Student: The target is a CHRD domain-containing protein from Pseudomonadota: MQSRAVSHLMTRLVLVGGALFFSITAHAGEADVVAATATKTGENTYRFDVTVAHDDTGWDHYANVWQVIGPDGAIIGERILAHPHVNEQPFTRSLSGVSIPTDITGVTLRAGDLVHEFGGAELYLELPSEVGQTVTVSD

The starting nanobody, numbered sequentially along its chain, is: EVQLVESGGGLVQPGGSLRLSCAASGGTGETIMDGWFRQAPGKEREFVAAIYWLVGKIAYADSVKGRFTISADNSKNTAYLQMNSLKPEDTAVYYCAKKEYLSPLDWGQGTLVTVSS

This is the structural model for those sequences.
């Protein structure tokens, strides 16, 4: 299992049987989810408003997506971030009409870029249970 | 779920040319981005070129502008990187990448390009 979410450059020293393992995570430029809001809009439908922070530099390196991830790791919803946002940081973009089965009670929000993929901060959010309710989580 | 197979890498002299291909299969058909990245030993993987289909943007890293051209043939489900005027600093493993809607970013396994006398 190699999935790690870290928000800053970290050097990890892992000693196994006299072997030195370095896990270097470069977090400069990773896309972070710093806030998320879910609104229940129907029996099985939700709107998400997700706030992303990323040191966008241009088309070569920018936050290009955020996703709603189910408990099994499935991508339930996805908001394509079609342009770099070099000067608008952090920024919030929405996705409406997200269908989520009633047996799923919480989701994870993650953001990605083409260089670091999904290595930044993620947020877990318990879904609102009644139509019209809103749940907000932040870092 | 998209499988990407690169081809066209090899050994080439400075000033030479190579054409990389990236054949895709198993996809859903709604492509958001086709791209090329490269990684030299001891360095982070870096952006080379991409087609951003939603907005019709083609972008290149500054280090390859004017020398490299990205293109795609949708009838063959294949993306290309034409590399001209190759330099020793272009030596790297080249990876193609594809993003489809509601899918993870998919990567090829890489093809080695060596530019050396």
């Amino acid at each position: 299992m190699q999935s790690r979410a870290v928000s800053h450059l970290m050097t990890r020293l892992v000693l196994v049987g006299g072997a030195l393992f370095f896990s270097i995570t470069a977090h400069a430029g990773e896309a972070d989810v710093v806030a998320a809001t879910a609104t229940k809009t129907g029996e099985n439908t939700y709107r998400f408003d997700v706030t992303v922070a990323h040191d966008d530099t241009g088309w070569d390196h920018y936050a290009n997506v955020w996703q709603v991830i189910g408990p099994d790791g499935a991508i339930i919803g996805e908001r394509i971030l079609a342009h770099p946002h070099v000067n608008e940081q952090p920024f919030t973009r929405s996705l409406s009409g997200v269908s989520i089965p009633t047996d799923i009670t919480g989701v994870t929000l993650r953001a990605g870029d083409l260089v670091h993929e999904f290595g930044g901060a993620e947020l877990y959010l318990e879904l609102p249970s009644e139509v019209g309710q809103t749940v907000t989580v932040s870092d | 779920e998209v499988q990407l197979v690169e081809s066209g890498g090899g050994l080439v002299q400075p000033g030479g040319s190579l054409r990389l291909s990236c054949a895709a299969s198993g996809g859903t058909g709604e492509t958001i981005m086709d791209g090329w990245f490269r990684q030299a030993p001891g360095k982070e993987r870096e952006f080379v070129a991409a087609i951003y289909w939603l907005v019709g943007k083609i972008a290149y890293a500054d280090s390859v502008k004017g020398r490299f051209t990205i293109s795609a043939d949708n009838s063959k489900n294949t993306a290309y990187l034409q590399m001209n005027s190759l330099k020793p600093e272009d030596t790297a493993v080249y990876y193609c990448a594809k993003k489809e809607y509601l899918s993870p970013l998919d990567w090829g396994q890489g093809t080695l390009v060596t530019v050396s006398s």

Tutor: All structures and effects here are predicted by a model, with no binding measurements behind them.

Student: What does the binder edit Leu105Tyr do in CDR3?

Tutor: It is computed to be strongly favorable and becomes the current lead. Leucine rests against target Leu114 and Glu117. Tyrosine keeps both, reaches Phe118, and hydrogen-bonds to target Asn64 and the backbone of Gly112 and Asp113. Nearby, binder Lys99, Leu102 and Ser103 gain contacts too. A longer side chain with a polar tip seems to suit this site.

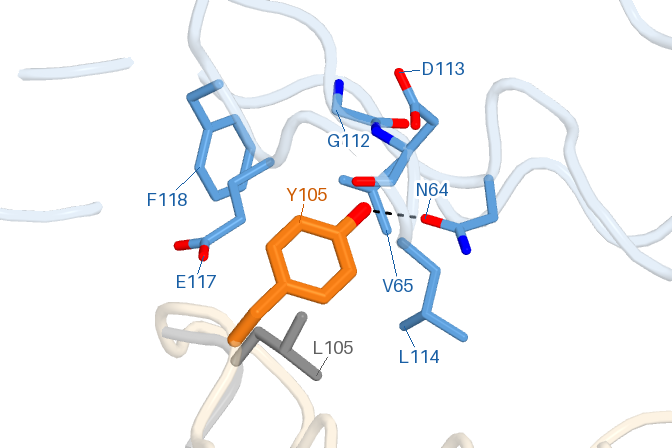
Leu105Tyr, with the old side chain gray, the new one orange, and target residues including Asn64, Leu114 and Glu117 blue. Each close-up shows one of several predicted models, with close polar atoms joined by dashes; the text counts only contacts that most of the models share.

Student: What about Ala59Leu in CDR2?

Tutor: That edit is computed to be highly unfavorable. The binder's alanine lies against target Trp59, and with leucine the model cannot place the binder reliably. Crowding is a plausible cause.

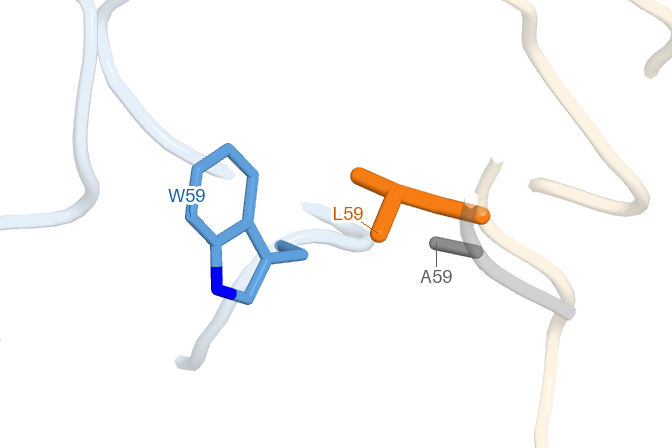
Binder Ala59Leu beside target Trp59.

Student: And Ala59Val?

Tutor: Valine is computed to be unfavorable, though less so than leucine. It still touches target Trp59, so the contacts alone don't explain the drop. Both variants suggest little room beyond alanine's methyl group.

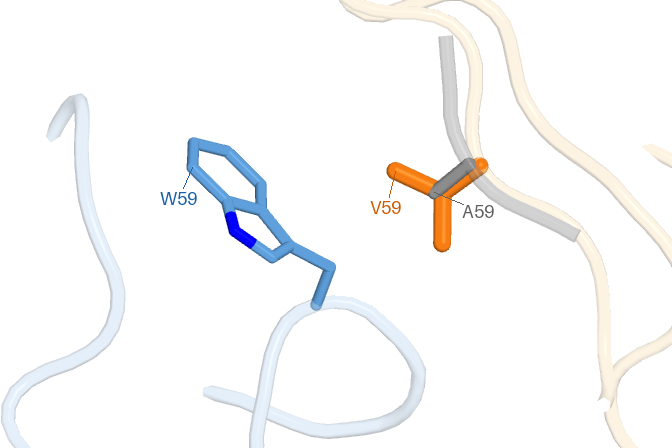
Binder Ala59Val beside target Trp59.

Student: How do Leu102Glu and Ser103Arg fare together in CDR3?

Tutor: The pair is computed to be unfavorable. Position 102 keeps its backbone hydrogen bond to target Glu78 and its contact with Ile75, but stops packing against Gly77 and Glu78. Position 103 loses its backbone bond to target Gln67. An acid near Glu78 may be unwelcome, though either edit could be responsible.

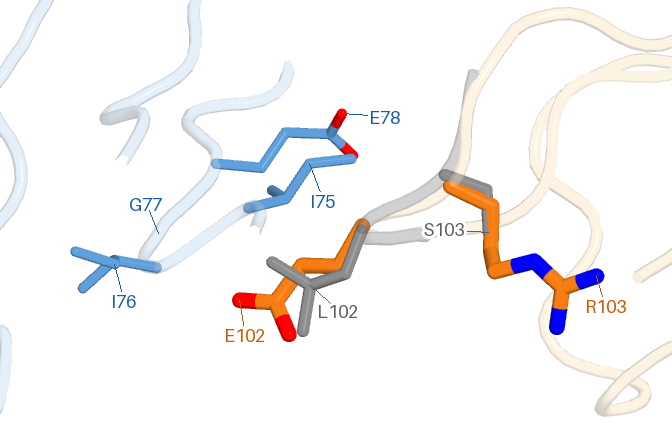
Leu102Glu and Ser103Arg with target Ile75 through Glu78.

Student: What happens with Ser103Asp plus Tyr105Leu?

Tutor: This variant is computed to be very unfavorable. The binder shifts, the bond to target Gln67 disappears, and leucine only grazes target Leu114 where tyrosine had a hydrogen-bond network. Undoing the earlier gain probably matters, although aspartate may contribute.

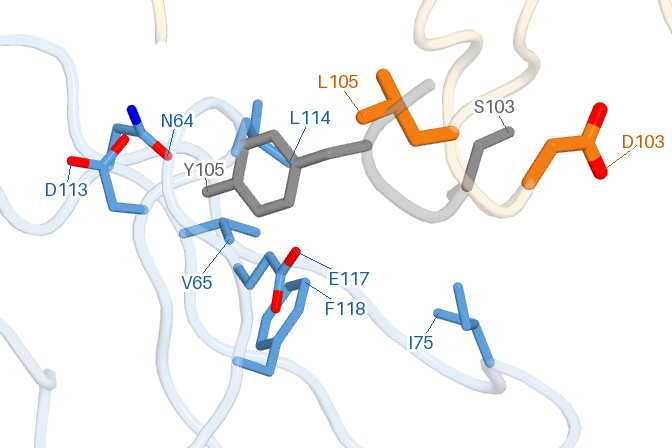
Ser103Asp and Tyr105Leu with target residues including Asn64, Ile75 and Leu114.

Student: And Tyr105Arg?

Tutor: Arginine is computed to be favorable, making this the current lead. It gives up tyrosine's hydrogen bonds but forms a salt bridge with target Glu117 and bonds to the backbone of Leu114. Elsewhere a few contacts lapse, while binder Phe47 gains one with Leu114 and binder Trp107 with Glu117. Pairing opposite charges plausibly outweighs the losses.

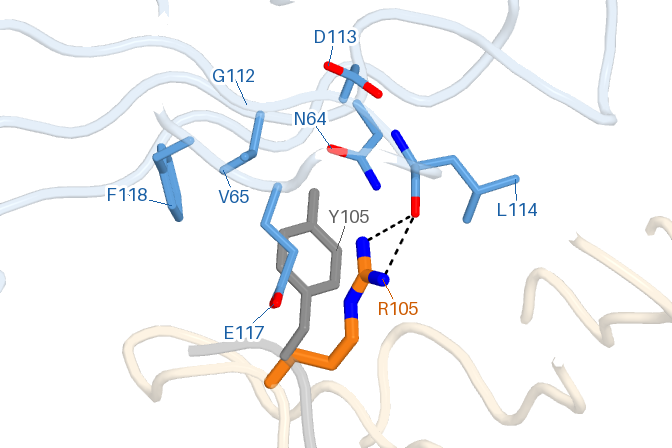
Tyr105Arg with target residues including Asn64, Leu114 and Glu117.

Student: What comes of Tyr52Phe in CDR2 with Leu102Met in CDR3?

Tutor: Together they are computed to be favorable, and both join Arg105 in the current lead. Phenylalanine loses the hydrogen bond to target Trp59's backbone but still nestles against Trp59, Tyr62 and Leu114. Flexible methionine retains leucine's contacts and adds target Ile75 and Ile76. That wider nonpolar contact could explain the gain, but neither edit appears alone.

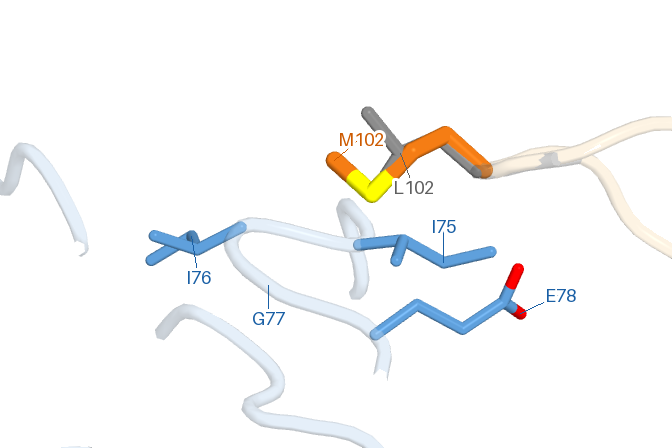
Leu102Met with target Ile75, Ile76, Gly77 and Glu78.

Student: How about Phe52Thr?

Tutor: It is computed to be sharply unfavorable. Threonine loses target Trp59 and Leu114 and hardly reaches Tyr62, while binder Arg45 loses its bond to target Val115's backbone. New contacts elsewhere don't compensate. The aromatic ring, shared by tyrosine and phenylalanine, appears necessary to span this hydrophobic patch.

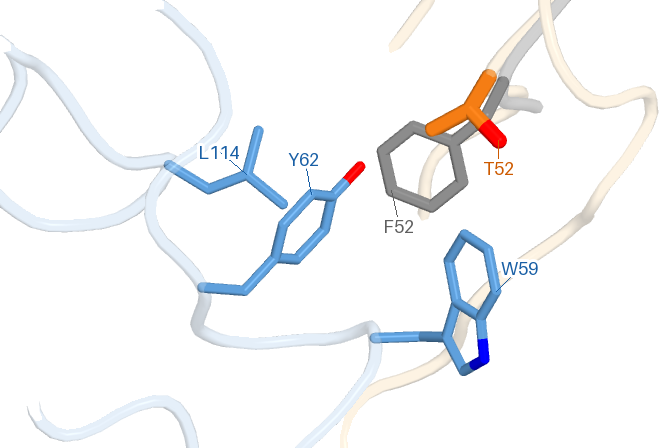
Phe52Thr with target Trp59, Tyr62 and Leu114.

Student: What about Val55Lys in CDR2 alongside Glu100Gln in CDR3?

Tutor: The combination is computed to be strongly unfavorable. Valine leans on target Trp59 and glutamate only skims target Glu78, but neither replacement holds a lasting contact. The binder moves, and its Tyr101 loses a hydrogen bond to Glu78's backbone. Losing nonpolar packing on Trp59 is a possible cause, though the two edits can't be separated.

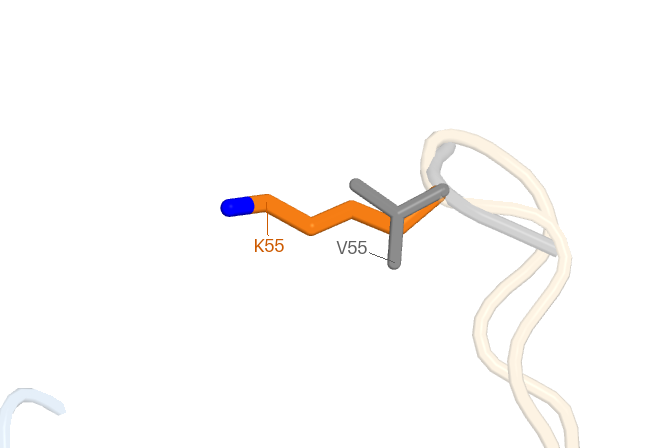
Val55Lys, with the old binder overlaid on the new pose and no target residue near enough to draw.

Student: What does Arg105Ser do?

Tutor: Serine is computed to be unfavorable by a wide margin. The salt bridge to target Glu117 and the bond to Leu114 vanish, the binder repositions, and its Arg45, Tyr101 and Trp107 lose contacts too. Serine is polar but presumably too short to reach arginine's partners.

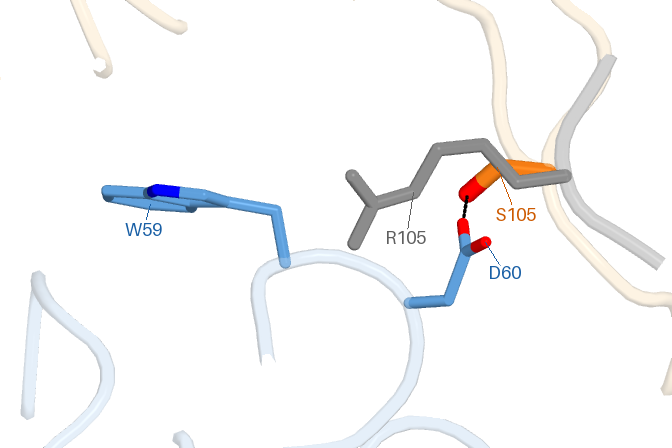
Arg105Ser with target Trp59 and Asp60, the old binder overlaid on the new pose.

Student: And Met102Asp?

Tutor: That variant is computed to be highly unfavorable. The backbone bond to target Glu78 survives, but the packing along Ile75 through Glu78 goes, as does binder Tyr101's hydrogen bond. Aspartate also puts a negative charge beside Glu78. Repulsion and lost packing probably combine, consistent with the earlier variant carrying glutamate here.

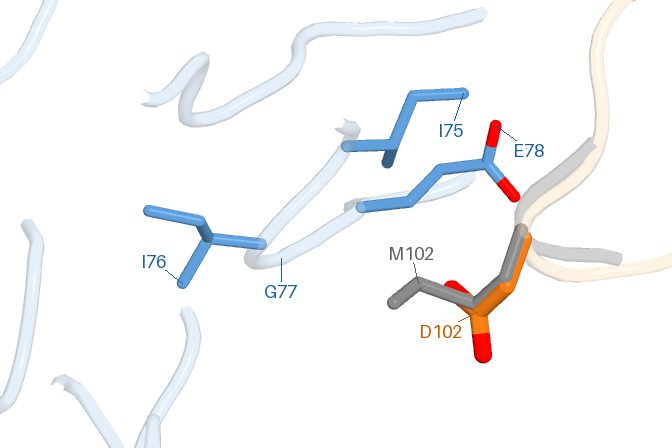
Met102Asp with target Ile75 through Glu78.

Student: What if Glu100Arg reverses the charge at that CDR3 position?

Tutor: The effect is computed to be about neutral, so the current lead keeps Glu100. Either residue only brushes target Glu78, and no salt bridge forms. Opposite charge apparently offers little without close contact.

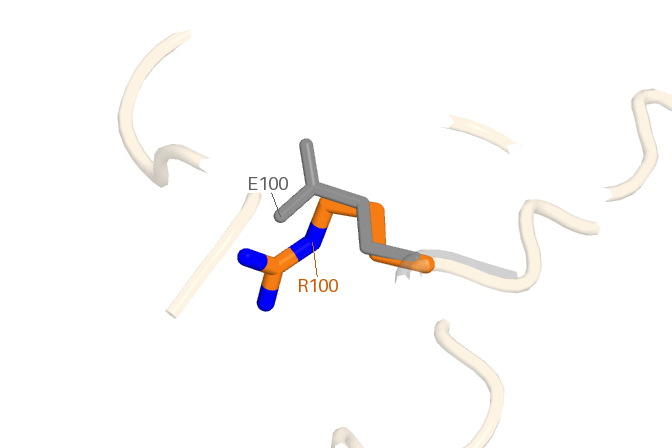
Glu100Arg, with no target residue near enough to draw.

Student: How does Arg105Thr fare?

Tutor: It is computed to be very unfavorable. Threonine makes only glancing contact with target Glu117, with no salt bridge and no bond to Leu114. Binder Arg45 also lets go of target Val115, and binder Met102 of target Ile76. As with serine, reach seems to be lacking.

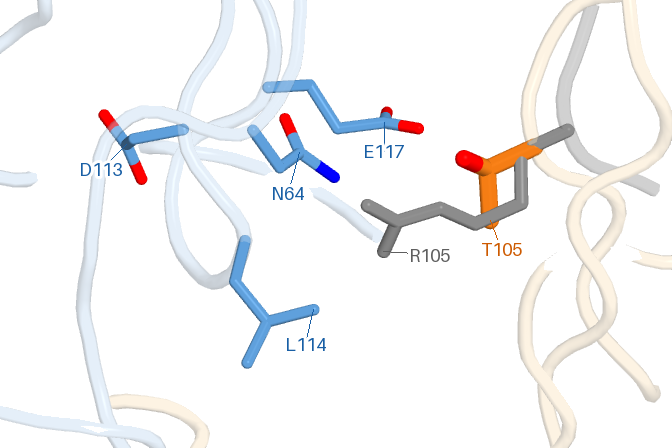
Arg105Thr with target Asn64, Asp113, Leu114 and Glu117.

Student: And Met33Tyr in CDR1 with Arg105Phe?

Tutor: These edits are computed to be strongly unfavorable together. Tyrosine meets target Leu114 more fully than methionine does, and phenylalanine sits against target Asn64 and Leu114. However, arginine's salt bridge and hydrogen bond are gone, and binder Phe47 and Tyr101 each lose a contact. Bulk probably cannot replace a polar tip at 105, although Met33Tyr may share the blame.

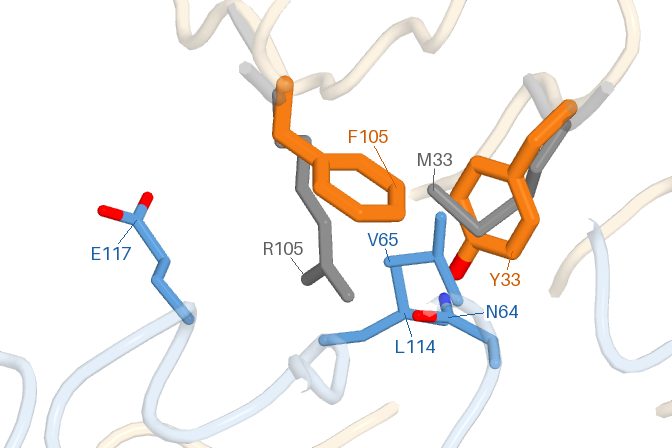
Met33Tyr and Arg105Phe with target Asn64, Val65, Leu114 and Glu117, the old binder overlaid on the new pose.

Student: What about Tyr101Ile in CDR3?

Tutor: Isoleucine is computed to make little difference, and Tyr101 stays. Tyrosine bonds to target Glu78's backbone and rests on Ile80, whereas isoleucine just grazes Glu78. The contacts don't explain why that loss is tolerated.

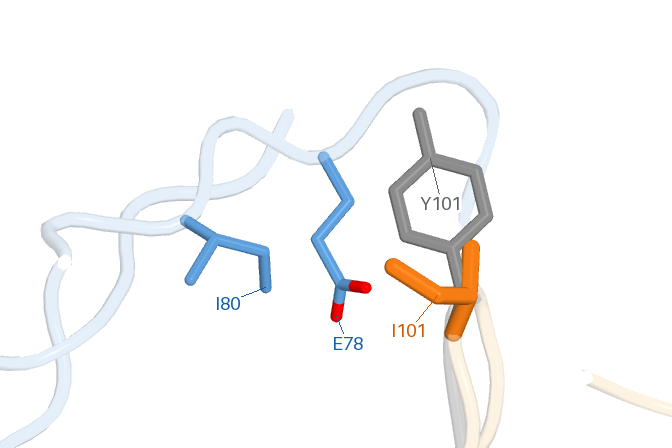
Tyr101Ile with target Glu78 and Ile80.

Student: Which design comes out best overall?

Tutor: The one carrying Tyr52Phe, Leu102Met and Leu105Arg, which is computed to be far more favorable than the start: EVQLVESGGGLVQPGGSLRLSCAASGGTGETIMDGWFRQAPGKEREFVAAIFWLVGKIAYADSVKGRFTISADNSKNTAYLQMNSLKPEDTAVYYCAKKEYMSPRDWGQGTLVTVSS

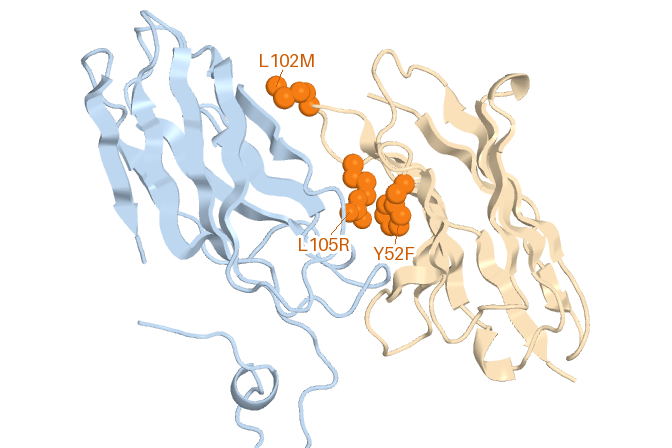
The final complex, with the target pale blue, the binder pale orange, and Tyr52Phe, Leu102Met and Leu105Arg as orange spheres.

Student: So what does this target want from a binder?

Tutor: The predictions favor a long side chain with a hydrogen-bonding tip at binder position 105, best of all arginine paired with target Glu117. They favor an aromatic ring at 52, against target Trp59, Tyr62 and Leu114, with a small alanine at binder 59 and probably a nonpolar residue at 55. At 102 they favor a hydrophobic chain such as methionine, lying along target Ile75 through Glu78.

Binder positions 100 and 101 each tolerate the edit made there alone. The things to avoid, on these predictions, are short or purely nonpolar residues at 105, losing the ring at 52, added bulk at 59, and an acid at 102 beside target Glu78.